The target is a universal stress protein from Pseudomonadota.

Target sequence: MYQRILLAVDGSHASYLALHQAIEVSKATGAEVEALFVADCSDVTFDMVGTDSIAYATQVVEYGRDTLAEVGKRLDAAGVKYSIKLLEKTIAPGQISATIVAEANETATDLIVLGTHGRRGLKHLVLGSVAEGVVRKTNKPVLMVRSEVEE

Starting binder sequence: EEKFEIKDYSPDYEKVKPILDFLLKNSYFVSQEYERIGGKEYLFFTFYDEERKIEIFLRVQLDKNN

Nothing here is measured in a lab: the structures are computed, and each effect is judged from a prediction of the interface.

What does K15->M do in the binder's second helix, where the lysine makes a backbone hydrogen bond to target Y2? Predicted binding is improved, and this candidate becomes the running best. M15 lies against target Q3, D110 and L111, and an uncharged side chain probably suits the leucine's greasy surface better.

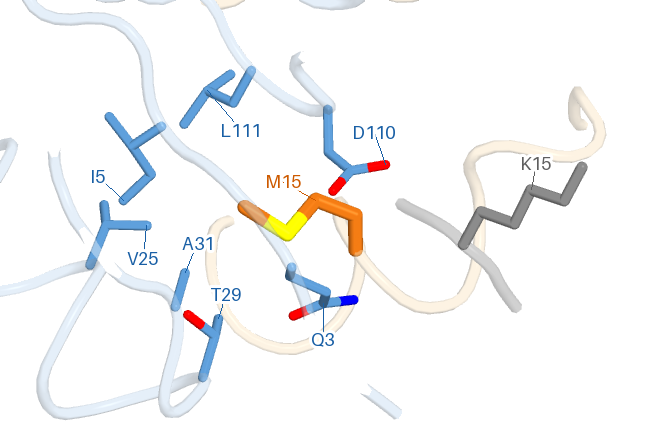
K15->M near target Q3, D110 and L111, with the old side chain gray, the new one orange and target residues blue. Here and below, any dashes link polar atoms that lie close in one sampled model; the text follows the consensus of the predictions, so the two can differ.

What about E55->W with F57->M, in the binder's third strand? E55 forms salt bridges with target R120 and R146, while F57 touches target L125, M144 and R146. Predicted binding is unchanged, so the pair is set aside. W55 rests on target R146 and E148, and M57 keeps only M144. Both retain their backbone hydrogen bonds, which may explain the tolerance.

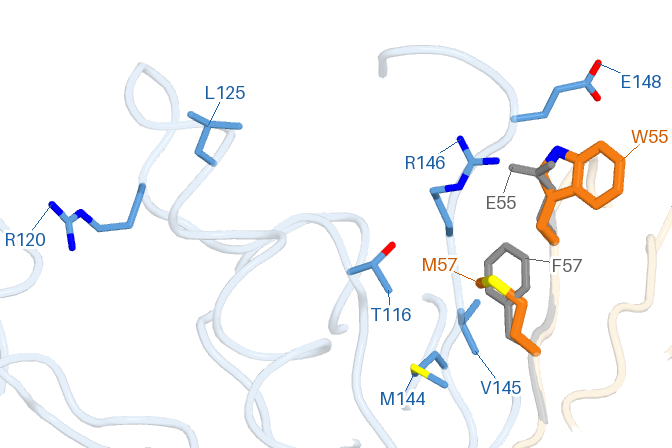
E55->W and F57->M near target R120, M144, R146 and E148.

Does K53->R matter, where the same strand pairs with the backbone of target E148? It is predicted to be harmless but is not adopted. R53 adds a salt bridge to E148, apparently worth little here.

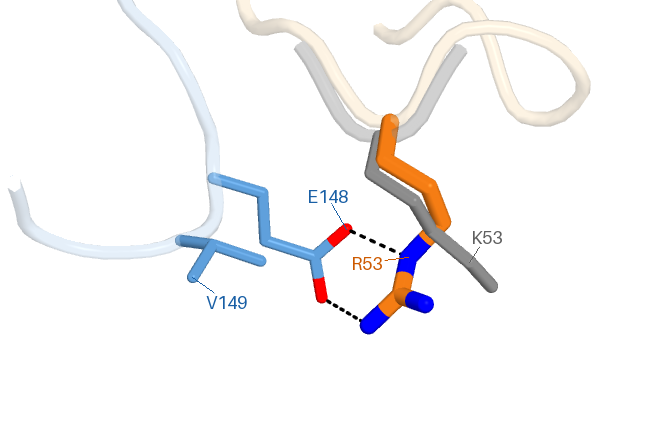
K53->R beside target E148 and V149.

How does F57->W fare, enlarging the ring that meets target L125, M144 and R146? The candidate is predicted to bind worse and is dropped. Tryptophan keeps those partners and also reaches target T116 and L127. The contacts do not explain the loss, though the larger ring may fit awkwardly.

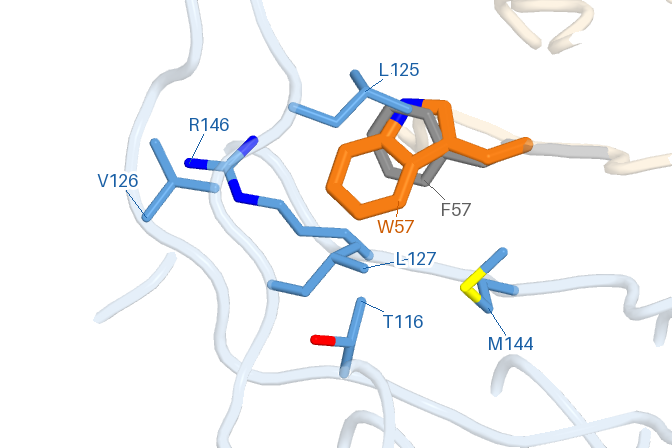
F57->W among target T116, L125, L127, M144 and R146.

And L58->V, at a third-strand residue lying against target L143? The modelled interface deteriorates, so leucine stays. Valine still touches L143, but binder M15, Y42 and Q61 each lose an interaction with the target. The shorter side chain may change how the binder sits.

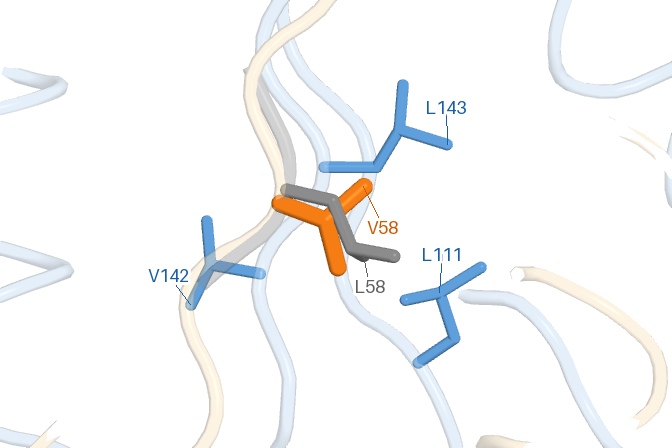
L58->V near target L111, V142 and L143.

What follows from V16->I, where the binder's second helix meets target P141? Predicted binding holds steady, and the running best stands. Isoleucine touches the same proline, so its extra carbon seems to add nothing.

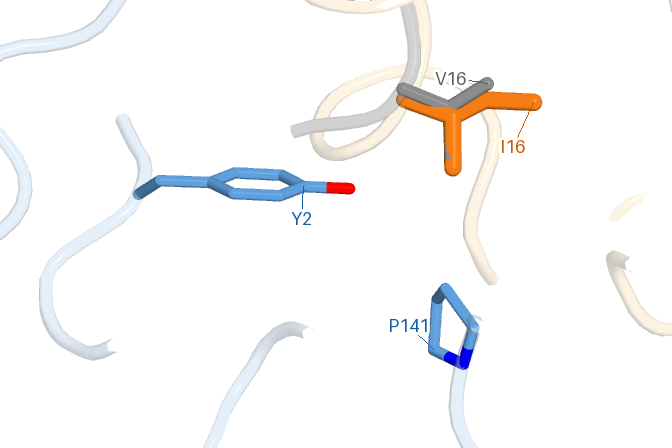
V16->I near target Y2 and P141.

What happens with E33->I, Y42->N and I54->N, spread over the binder's three strands? E33 grazes target H124, Y42 touches target N139, and I54 sits against target L17 and V145. The set is predicted to be harmless and is not kept. I33 and N42 have no lasting target contact, while N54 keeps both partners, suggesting that position 54 need not be hydrophobic.

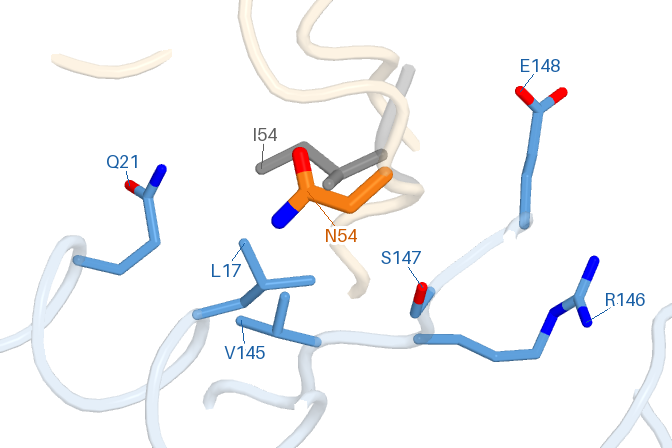
I54->N near target L17, Q21 and V145.

How do F57->I and Q61->L work together in the third strand? F57 meets target L125, M144 and R146, and Q61 hydrogen-bonds to target N139. The predicted effect is positive, giving a new running best. I57 keeps L125, M144 and its backbone pairing, while L61 leans on N139 without the hydrogen bond. Isoleucine's preference for strands may help, but neither mutation can be credited alone.

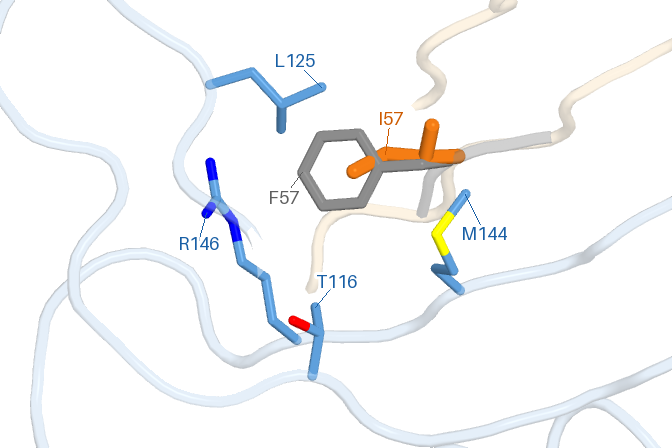
F57->I near target L125, M144 and R146.

What does Y42->Q do to the second-strand residue that touches target N139? Predicted binding is reduced, and tyrosine is retained. Q42 only skims target V135. Losing the ring could matter, but the earlier candidate containing Y42->N lost it without penalty, so the contacts leave this unexplained.

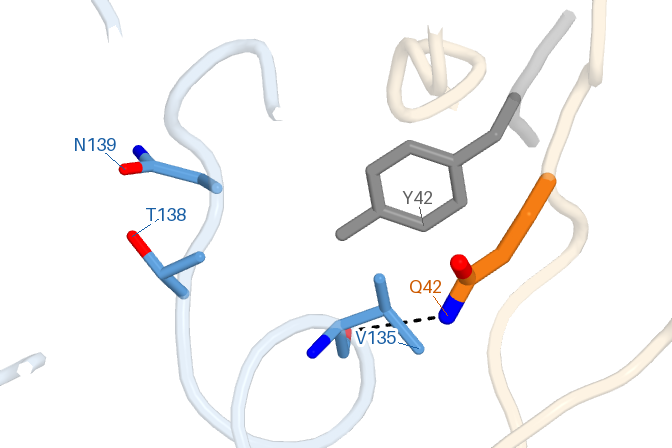
Y42->Q near target V135, T138 and N139.

What about K40->F, F44->L and R59->E? In the second strand, K40 brushes target N139 and F44 touches target M144; in the third, R59 hydrogen-bonds to the backbone of target V135, T138 and K140. This candidate is predicted to bind worse and is discarded. F40 and L44 lose touch with the target, and E59 keeps the strand pairing with target V142 but none of those other bonds. Glutamate cannot donate to backbone carbonyls as arginine does, a plausible but unisolated cause.

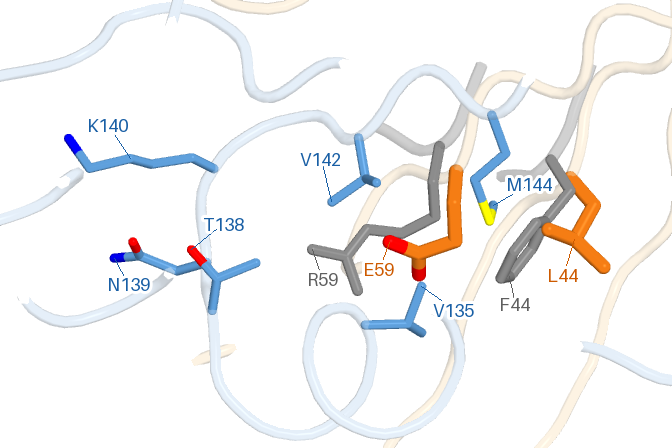
R59->E and F44->L near target V135, T138, K140 and M144.

How does the binder respond to D12->V with E55->M? D12, in a loop, touches target P141, and E55 forms a salt bridge with target R146. The predicted effect is negative, so neither is carried forward. V12 leaves the proline, and M55 stays beside R146 without the charge pairing. Since the earlier E55->W candidate also lacked that bridge, the loop mutation may be involved.

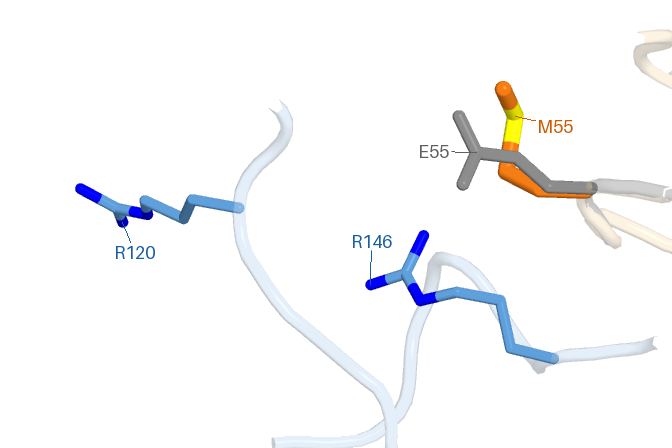
E55->M near target R120 and R146.

What if E55->W, I56->H and I57->V are combined along the third strand? The old residues meet target R146, Q21 and L143, and L125 and M144, respectively. The modelled interface deteriorates, and the running best remains. W55 touches target R146 and E148 and V57 keeps its partners, but H56 loses L143. A polar ring may suit that hydrophobic spot poorly, although the mutations are not separated.

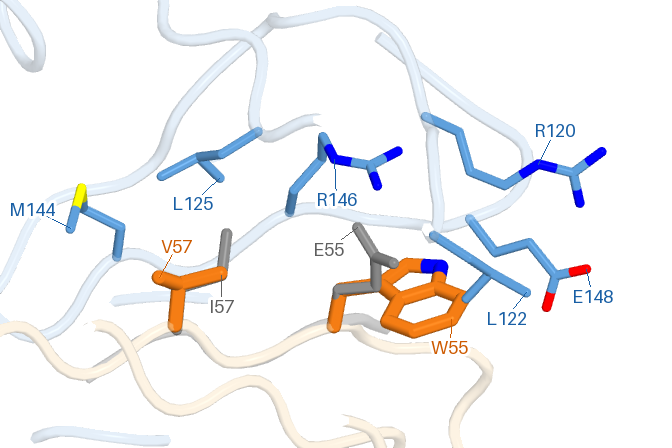
E55->W and I57->V near target L125, M144, R146 and E148.

Does shape matter in I54->L, where isoleucine contacts target L17, Q21, V145 and R146? Predicted binding is unchanged, and I54 stays. Leucine keeps only L17 and V145, again suggesting a forgiving position.

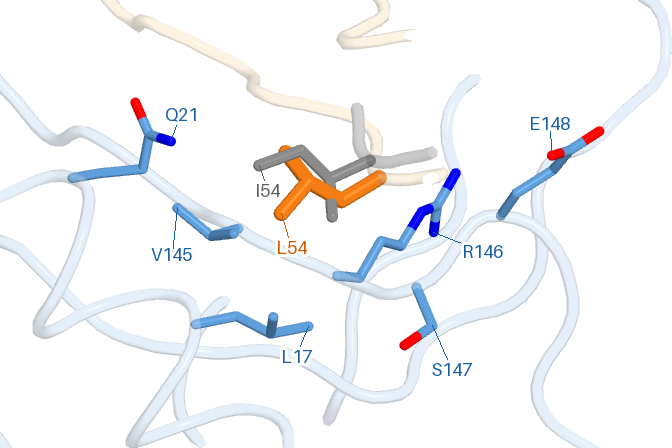
I54->L near target L17, Q21, V145 and R146.

What comes of F22->Y, L23->Y and F44->W? On the binder's second helix, F22 rests against target E24 and A28, and L23 lightly contacts target Q21 and L143; on the second strand, F44 meets target M144. The trio is predicted to be helpful and becomes the running best. Y22 hydrogen-bonds to target E24, Y23 bonds to Q21 and touches V25, and W44 spreads over target L125, L127, V135 and M144. Hydroxyls facing polar helix residues and a broad ring on a hydrophobic patch are both plausible contributors.

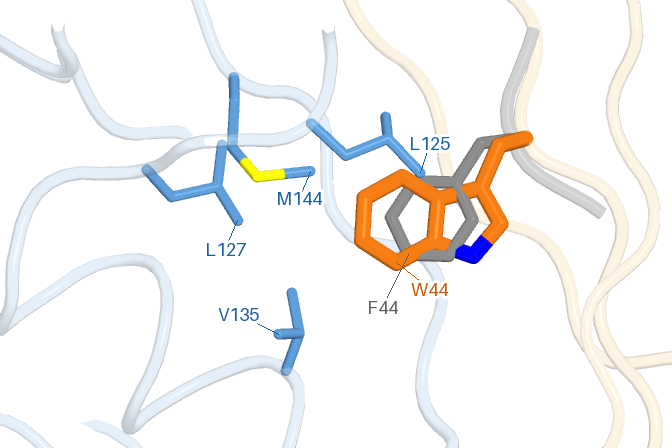
F44->W among target L125, L127, V135 and M144.

How about I19->V with I54->L? I19, on the second helix, sits against target V25 and L111, while I54 touches target L17 and Q21. The pair is predicted to be harmless and is left out. V19 only just reaches its neighbours, and L54 meets target L17 and S147. The surrounding contacts may be enough to absorb the trimming.

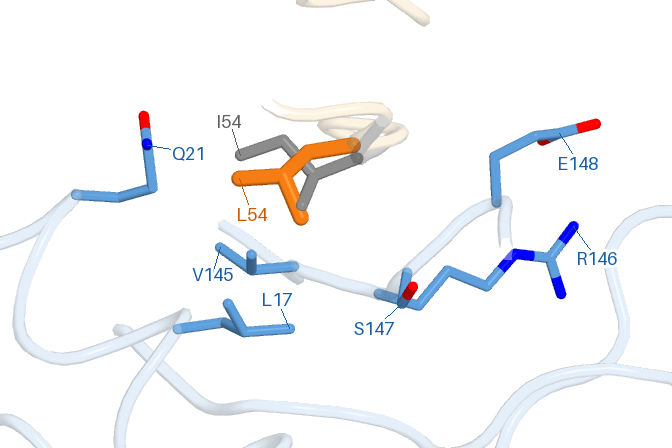
I54->L near target L17, Q21 and S147.

What does M15->I do, now that the methionine touches target Q3, I5, T29, D110 and L111? The predicted effect is neutral, so methionine stays. I15 keeps only D110, suggesting that hydrophobic character matters more here than reach.

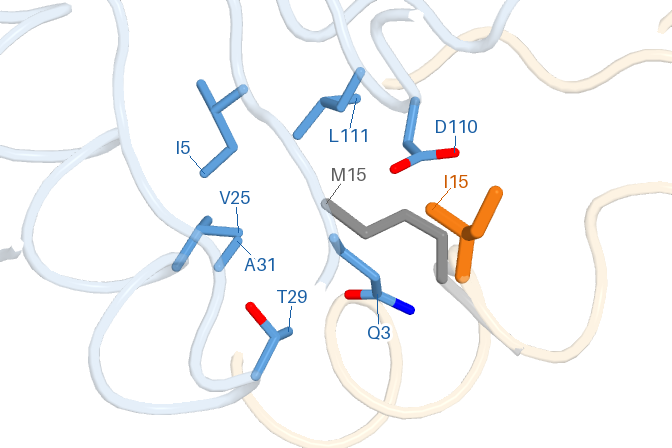
M15->I near target Q3, I5, T29, D110 and L111.

And M15->T with Y22->N and Y42->N? M15 covers the patch around target L111, Y22 meets target E24 and A28, and Y42 touches target N139. Predicted binding is reduced, and the candidate is dropped. T15 retains only target D110, N22 only A28, and N42 nothing consistent. Making all three small and polar probably removes too much nonpolar surface, though their shares are unknown.

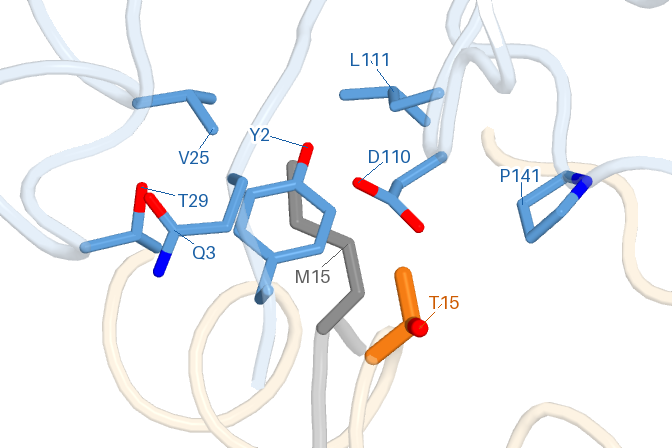
M15->T near target Q3, T29, D110 and L111.

What happens when I37->V accompanies the charge reversal E55->R? I37, in the first strand, grazes target R136, and E55 pairs with target R146. Predicted binding stays level, and the running best stands. V37 loses contact, and binder Y48 loses its hydrogen bond to target E148. R55 sits near the like-charged R146 but forms a salt bridge with E148, which may compensate.

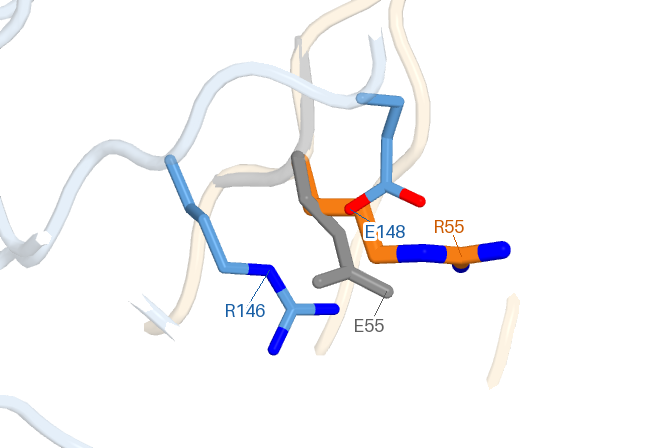
E55->R beside target R146 and E148.

What about Y22->H with R52->E? Y22 hydrogen-bonds to target E24, and the loop residue R52 to target H20. The pair is predicted to be harmless and is not taken up. H22 keeps only target A28, and E52 is just within reach of H20, so neither hydrogen bond appears essential.

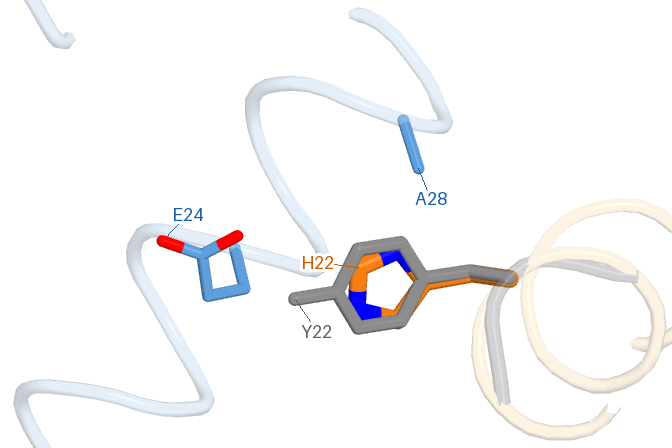
Y22->H beside target E24 and A28.

The best design overall carries K15->M, F22->Y, L23->Y, F44->W, F57->I and Q61->L. It is predicted to bind far better than the start, with a confidently modelled interface.

Final binder sequence: EEKFEIKDYSPDYEMVKPILDYYLKNSYFVSQEYERIGGKEYLWFTFYDEERKIEIILRVLLDKNN

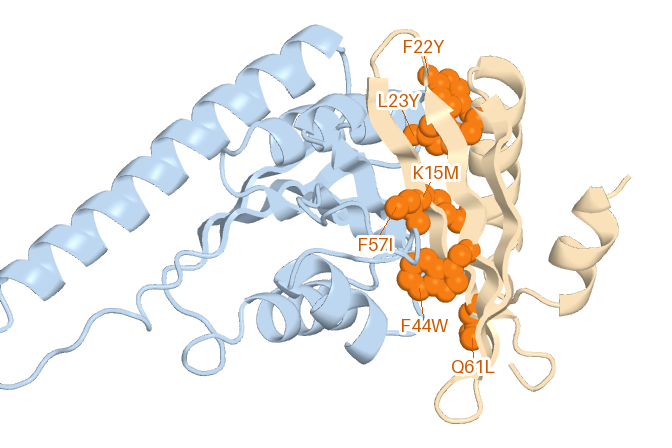
The final complex, with the target pale blue, the binder pale orange and side chains that differ from the start as orange spheres.

The predictions favor a binder whose third strand pairs, through positions 53, 55, 57 and 59, with the backbone of target E148, R146, M144 and V142. Along it they favor isoleucine at 56 and leucine at 58 against target L143, a moderately sized hydrophobic residue at 57, and arginine at 59 to bond with the backbone of target V135, T138 and K140. On the binder's helix, position 15 does best with a hydrophobic side chain near target L111. Tyrosines at 22 and 23 and tryptophan at 44 are favored as a group, as is leucine at 61 alongside isoleucine at 57. Binder positions 53 to 55 look tolerant, and a new salt bridge to target E148 brings no predicted gain.

The single mutations to avoid are F57->W, L58->V and Y42->Q. Glutamate at 59, histidine at 56, valine at 12 and small polar residues at 15 and 22 also deserve caution, although their predicted harm appears only in combination with other mutations.